The target was bacterial inositol-1-monophosphatase: MNLMEFAIKIAKEAGELTIKEAEKGFKISKKGPRDLVTNADKASEKLIKSAIKKAFPDHGILAEESENDLKEIAKKDFIWIIDPIDGTTNYAHGIPNYSISIAVFATTYSESSKNFEYKGGELIAGVVHAPRLNETFYAAKDQGAFLNGKKIQVSTTKTLQDSVVATGFPYENKEEALPYFEKIVSRAQGIRRFGSAALDLCYLAAGRFDAFWELGLQPWDIAAGALIVQEAGGHLTDLNGAELDLFSKEILASNKHTHQEMIDTLNI

The starting nanobody, numbered sequentially along its chain, was: QLQLVESGGGLVQAGGSLRLSCTASGSALNMGWFRQGPGKEREFVAVIMVASGKTYYVDSVKGRFTISRDNAKNTLYLQMNSLKSEDTAVYYCAAQKLLLLGRYYWGKGTRVTVSS

Structure prediction before any mutation:
């Protein structure tokens, strides 16, 4: 089983677990939405980590509750980048727009046993699974991007005026995001703020959105979605058009056609 | 931007030895060597992982080539022994950073010619 197939399997299992945890929490309903999210986050993360550690004990894991020491992480041949629930507010409120996001980063050149040669220094697999929406987005490096087994690609929309653009607000310093929102909402056909960065990137990859920007993100919020967008023919930079390192906290993604107009507009 | 500067290429007789060097301007996740022979595609030769020190080689050079790195000087080496005519190529230093969407940074290359 290659790493992408393993990631899809585990993401779907974690998705089923999040549904069961919501049903269990709703049935018990003692401590409100915050307790529900805490339990589901922990259960989903534990399931994913345990499966990875059992199958790949020498791989690294980068997740929200992990110690994220770059020196130790860089020693591992493969790093799993995990968001056990992307869209926790939606999950807590019963809104189906949430996902499990899993990506694999290869730090070294290694030969796969039968199928593919992994090249170091890049994302090699990514999955975003939305269990309530029954949608599984995935990609492997140089293999294209898929939704439920069907190949996807970004849209061909050429102008911001014709674009549906997605965004979210950072947990901290939301006022930093408001000027960007004002600039885009006045020029785009529409803005969507669905509450899951990983799903926003996947909707871009599927051609449902034409661009996406957000501030204040973490690697687990964007890694899988970023690979999926790239494999679907999209383009990704920071808000000024520069390269993204693994820990960049701001992102602009697009169908390529709208990328420069988005940069120009965001920087008025 | 990561800049890579190679040196040490030249003309050498078959069976001889040569050492290539590459100095990097900044931090890298891994550093390595690729080569492109006449009329051929660029091929992987060797890589070293900066943090762990692990090394990997293409089969055709195992036992003959040794990759190493001087961390203090941020300099990559390729010791090439028992050279053969098929080792004739332009040798490129390459590096990758810990980027979200990876890419190689390349030096300009240094020519190695192995004469019979």
């Amino acid at each position: 089983m290659n790493l992408m197939e393993f990631a899809i399997k585990i993401a779907k299992e974690a998705g089923e677990l999040t549904i069961k945890e919501a049903e269990k929490g709703f049935k018990i309903s003692k401590k409100g939405p915050r307790d529900l999210v805490t339990n589901a986050d922990k259960a989903s993360e534990k399931l994913i980590k345990s499966a990875i550690k059992k199958a790949f004990p020498d791989h690294g894991i980068l997740a929200e509750e992990s110690e994220n020491d770059l020196k130790e992480i860089a020693k591992k041949d493969f790093i799993w980048i995990i968001d056990p629930i992307d869209g926790t507010t939606n999950y807590a409120h019963g809104i189906p727009n949430y996902s499990i996001s899993i990506a694999v980063f290869a730090t070294t050149y290694s030969e796969s046993s039968k199928n593919f040669e992994y090249k170091g220094g890049e994302l090699i697999a990514g999955v975003v699974h939305a269990p309530r929406l029954n949608e599984t987005f995935y990609a492997a490096k140089d293999q294209g991007a898929f939704l439920n087994g069907k190949k996807i690609q970004v849209s061909t929309t050429k102008t911001l005026q014709d674009s549906v653009v997605a965004t979210g607000f950072p947990y901290e310093n939301k006022e930093e995001a408001l000027p960007y929102f004002e600039k885009i909402v006045s020029r785009a056909q529409g803005i969507r703020r669905f509450g899951s960065a990983a799903l926003d990137l996947c909707y871009l990859a599927a051609g449902r959105f034409d661009a996406f920007w957000e501030l204040g993100l973490q690697p687990w919020d964007i890694a899988a979605g970023a690979l999926i967008v790239q494999e679907a023919g999209g383009h990704l930079t920071d808000l000024n058009g520069a390269e993204l390192d693994l820990f960049s906290k701001e992102i602009l993604a697009s169908n390529k056609h709208t990328h420069q107009e988005m940069i120009d507009t965001l920087n008025i | 931007q990561l800049q890579l500067v190679e040196s040490g290429g030249g003309l050498v007789q078959a069976g001889g030895s040569l050492r290539l060097s590459c100095t990097a301007s900044g931090s890298a996740l891994n550093m390595g060597w690729f080569r492109q022979g006449p009329g051929k595609e660029r091929e992987f030769v060797a890589v070293i992982m900066v943090a762990s020190g692990k090394t990997y080689y293409v089969d055709s050079v195992k036992g003959r080539f040794t990759i190493s790195r001087d961390n203090a000087k941020n300099t990559l080496y390729l010791q090439m022994n028992s050279l053969k005519s098929e080792d004739t190529a332009v040798y490129y230093c390459a590096a990758q950073k810990l980027l979200l969407l990876g890419r190689y940074y390349w030096g300009k290359g240094t020519r190695v010619t192995v004469s019979s």

All structures and binding outcomes here were predicted rather than measured.

## Step 1: Positions 29 and 103

The L29→N, R103→T variant was predicted to bind far worse, and no reliable complex emerged. In the parent, L29 had rested against target A74 and T107, and R103 had formed a salt bridge with target E243. Either loss could have mattered, and both mutations were dropped.

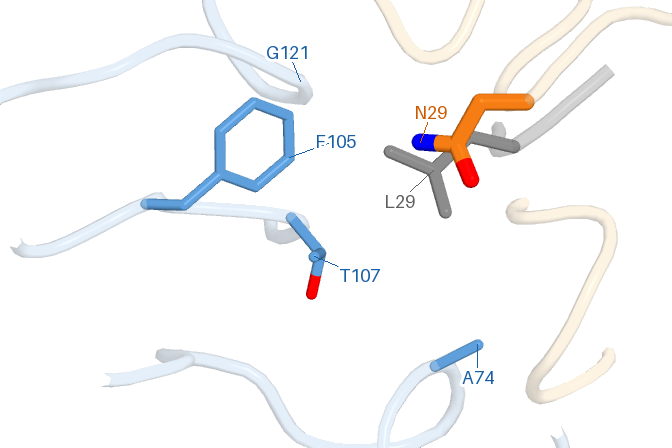
L29→N near target A74 and T107, with the old side chain gray, the new one orange and target residues blue. These views use one predicted model apiece and draw its polar contacts as dashes; only those that persist from model to model count as bonds in the text.

## Step 2: Positions 52 and 96

With S52→W and Q96→L, predicted affinity worsened sharply. S52 had touched target K75, while Q96 had hydrogen-bonded to the target's G120 backbone, which a leucine side chain cannot do. Tryptophan may also have been too bulky, but the variant could not be placed reliably. The parent stayed.

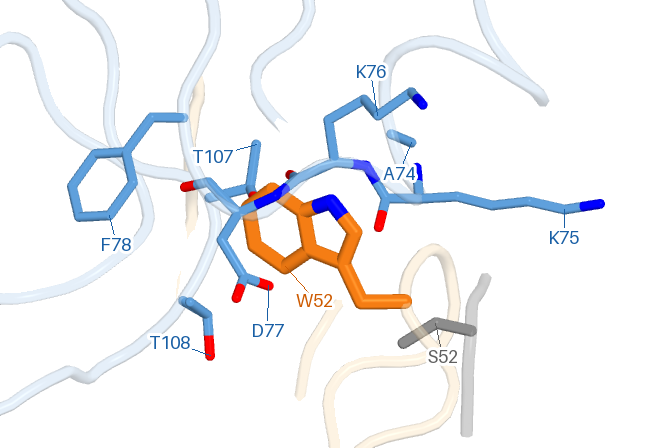
S52→W, overlaid on the parent's pose, near target K75, K76 and D77.

## Step 3: Positions 96, 100 and 101

For Q96→K, L100→W and L101→N, predicted binding was lower. K96 still bonded to target G120, but W100 lost the backbone pairing with target L244. N101 hardly reached the target, whereas leucine had nestled against target A226, Q230 and L236. Poorer hydrophobic packing was a plausible cause, and the parent was retained.

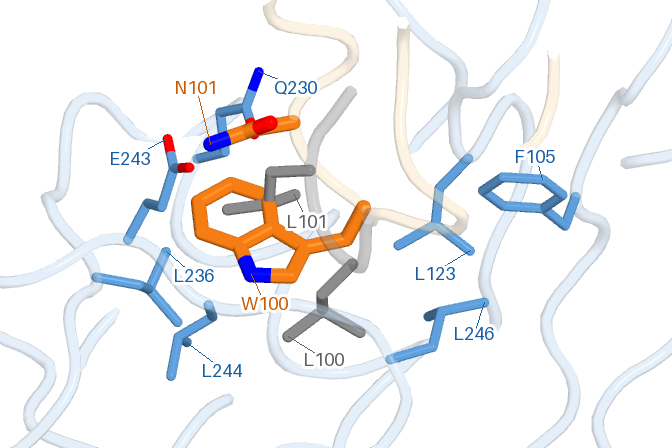
L100→W and L101→N among target Q230, L236 and L244.

## Step 4: Positions 56, 100 and 102

Where Y56→N, L100→S and G102→A were made, modelled affinity climbed. S100 gave up leucine's hydrophobic contacts, and N56 only grazed target Y109. However, A102 met target E243, binder K97 gained a salt bridge with target D245, and binder L99 settled against target I81 and F105. A rearranged loop may have more than repaid the lost packing. This variant became the parent.

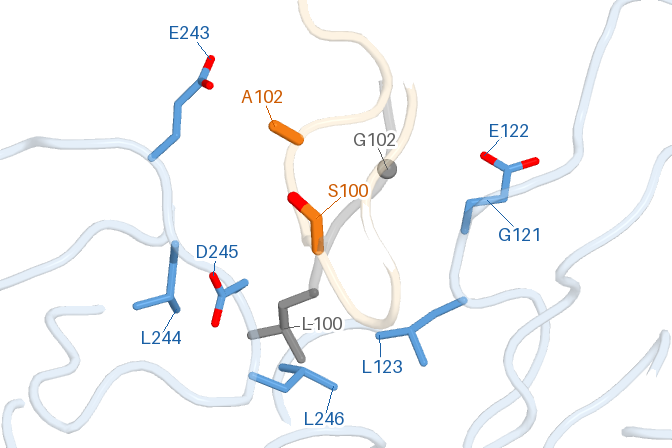
L100→S and G102→A near target E243, L244 and D245.

## Step 5: Positions 29, 30 and 49

The L29→F, N30→S, M49→N variant was expected to bind worse. F29 added contact with target G121, and N49 traded packing on target T107 and T108 for a hydrogen bond to the A74 backbone. S30 lost the bond to target T107, while binder Q96 and K97 lost theirs to target G120 and D245. These polar losses may have outweighed the gains, and the set was discarded.

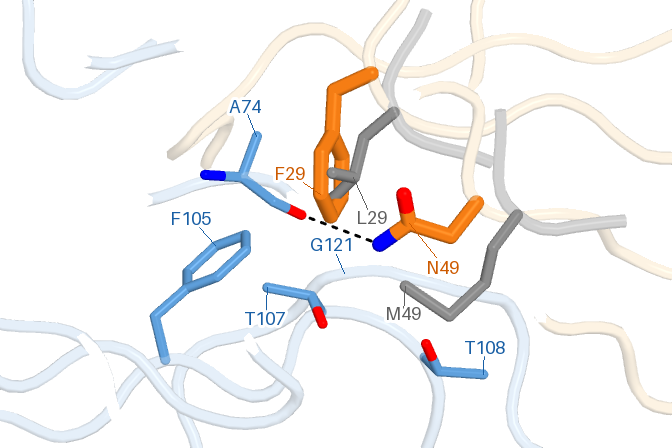
L29→F and M49→N beside target A74, F105 and T107.

## Step 6: Positions 56, 100 and 104

After N56→I, S100→K and Y104→N, computed affinity worsened greatly. In the parent, Y104 had leaned on target Y118, while N56 and S100 made only glancing contacts. With no dependable model of the variant, the cause remained unclear, and nothing was kept.

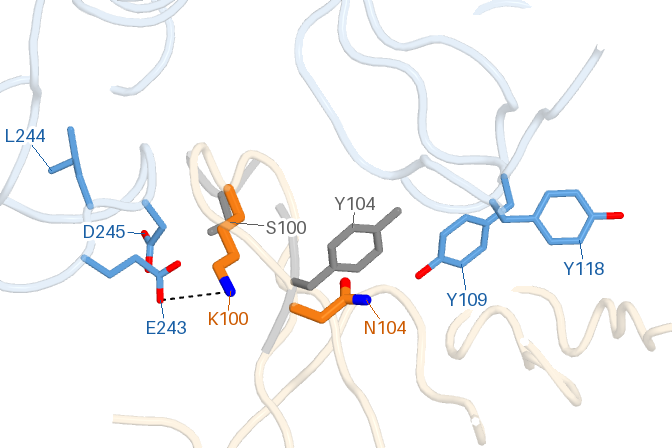
S100→K and Y104→N with target Y109, Y118 and D245.

## Step 7: Positions 49 and 104

For M49→N with Y104→F, modelled binding was higher. N49 only brushed the target, while the ring at binder position 104 moved from target Y118 to Y109. Binder F44 gained contact with target E111, and binder N56 bonded to the target's Y109 backbone. A closer fit around Y109 may have helped, and N49 was evidently tolerable in this combination. Both mutations were carried forward.

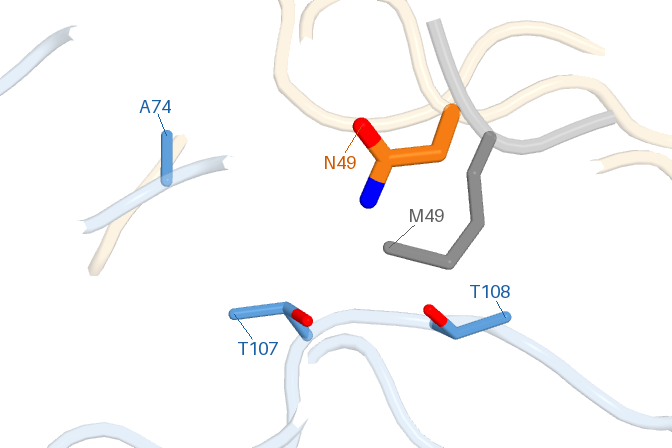
M49→N beside target A74, T107 and T108.

## Step 8: Positions 96, 99 and 101

With Q96→L, L99→I and L101→V, predicted affinity fell steeply, leaving no trustworthy complex. The parent's L99 and L101 had covered hydrophobic target residues including F105, L236 and F247, pairing backbone to backbone with target L246 and L244, respectively. Beta-branched replacements may have fitted poorly, and L96 again removed a hydrogen-bonding side chain. The parent stood.

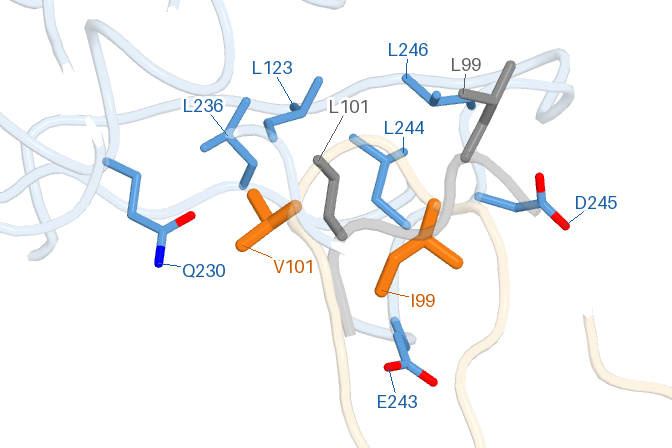
L99→I and L101→V near target L236, L244 and L246.

## Step 9: Positions 97 and 100

The K97→N, S100→R variant was predicted to bind worse. N97 lost the salt bridge to target D245, while R100 formed one with target E243. The new charge pair apparently did not substitute for the old, and neither mutation was kept.

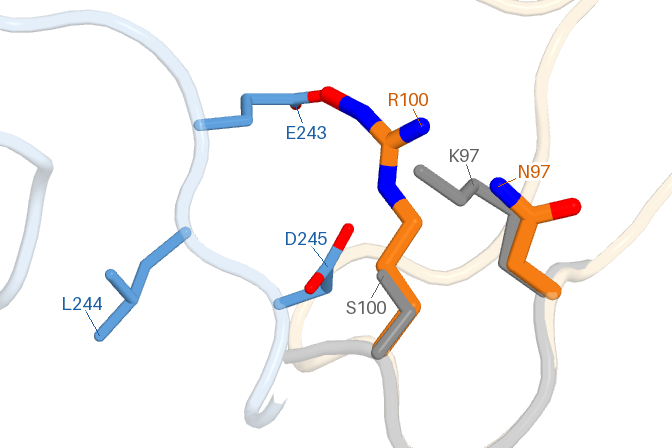
K97→N and S100→R near target E243 and D245.

## Step 10: Positions 49 and 98

Following N49→D and L98→K, expected affinity worsened severely, and the binding geometry became uncertain. L98 had lain against target L70 and A74, a nonpolar patch probably ill suited to lysine. D49 replaced a lightly engaged asparagine with a charge that target D77 might have repelled. Both were rejected.

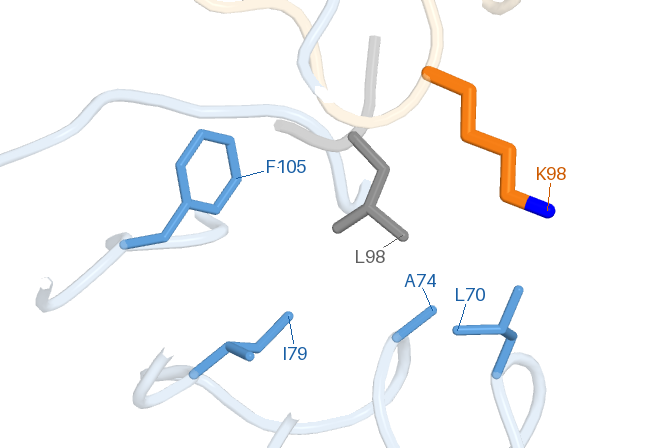
L98→K among target L70, A74, I79 and F105.

## Step 11: Positions 49 and 103

For N49→K and R103→K, computed binding was higher. Where asparagine had skimmed the surface, K49 formed a salt bridge with target D77 and hydrogen bonds to target T107, T108 and the backbone of A74, K75 and K76. Lysine's reach and charge seemed suited to this oxygen-rich site. K103 made no lasting contact, shedding both a salt bridge with target E122 and a possible repulsion from target K141, so it may also have contributed. Both joined the parent.

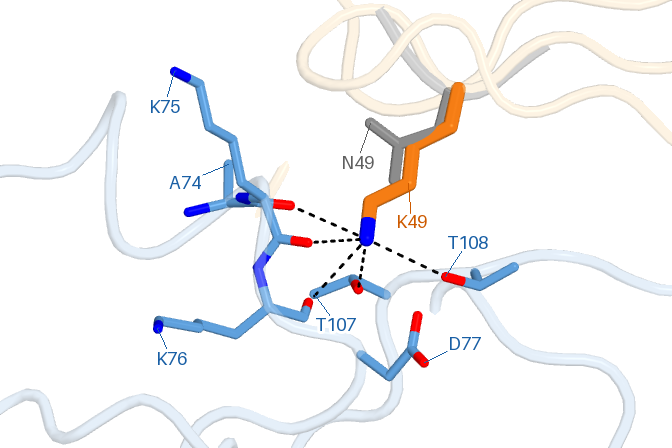
N49→K among target A74, K75, K76, D77, T107 and T108.

## Step 12: Positions 30 and 99

Where N30→K and L99→H were introduced, modelled affinity plunged, and no convincing complex formed. N30 had bonded to the target's T107 backbone, and L99 had sat against target F105, L246 and F247. The more polar histidine probably suited that patch poorly, though K30 could have shared the blame. The parent was unchanged.

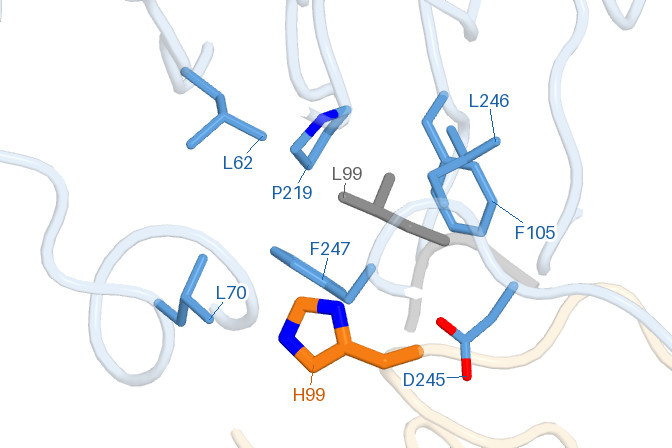
L99→H, overlaid on the parent's pose, near target F105, L246 and F247.

## Step 13: Positions 96, 100 and 101

The Q96→D, S100→R, L101→F variant was expected to bind much worse. D96 bonded to target Y118 and G121 instead of G120, and R100 formed salt bridges with target E243 and D245. Yet F101 lost target L236, L246 and the backbone pairing with L244, and binder F44 left target Y109 and E111. Extra charge pairs seemingly could not offset the disturbed packing, and the set was dropped.

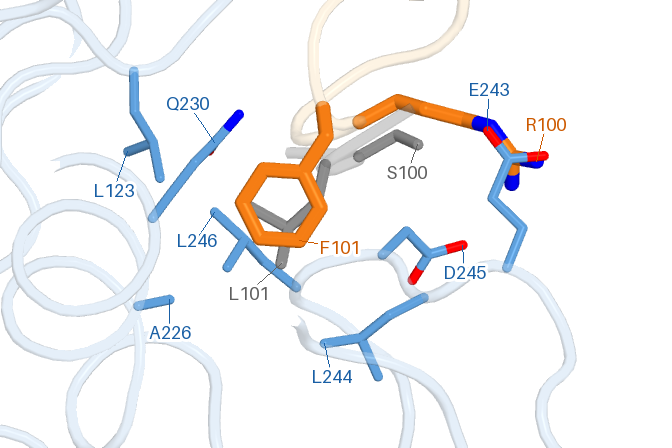
L101→F and S100→R near target A226, E243, L244 and D245.

## Step 14: Positions 56 and 97

With N56→L and K97→D, predicted affinity worsened drastically. L56 touched target Y109 but lost the hydrogen bond to its backbone. D97 lost the salt bridge with target D245, which probably now repelled it. The binder shifted, its F44 moving from target Y109 and E111 to Y118. Neither mutation was kept.

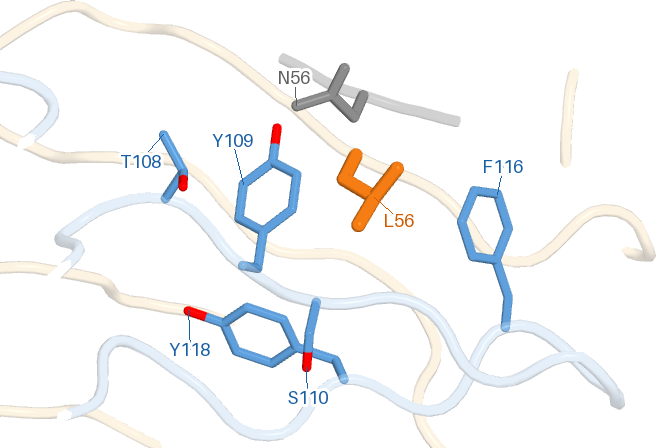
N56→L near target T108, Y109 and Y118.

## What the predictions favored

The best design came from step 11 and was predicted to bind far better than the start. It carried M49→K, Y56→N, L100→S, G102→A, R103→K and Y104→F: QLQLVESGGGLVQAGGSLRLSCTASGSALNMGWFRQGPGKEREFVAVIKVASGKTNYVDSVKGRFTISRDNAKNTLYLQMNSLKSEDTAVYYCAAQKLLSLAKFYWGKGTRVTVSS

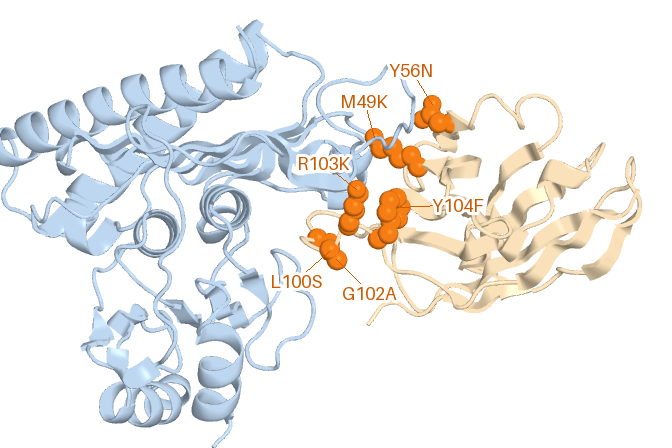
The final complex, with the target pale blue, the binder pale orange and side chains that differ from the start as orange spheres.

Because mutations always came in groups, individual preferences remained inferences. The predictions favored leucines at binder positions 99 and 101, covering the target's hydrophobic surface and pairing with its L246 and L244 backbone. They favored lysines at binder positions 49 and 97, facing target D77 and D245. The binder amides N30, N56 and Q96 bonded to the target backbone, while binder F34, F44, V47 and F104 gathered around target Y109. Small residues suited binder positions 100 and 102.

The predictions disfavored binder variants that replaced L29, N30, Q96, K97 or the leucines at 98, 99 and 101, put an acid at 49 or 97, or placed tryptophan, lysine or arginine at 100.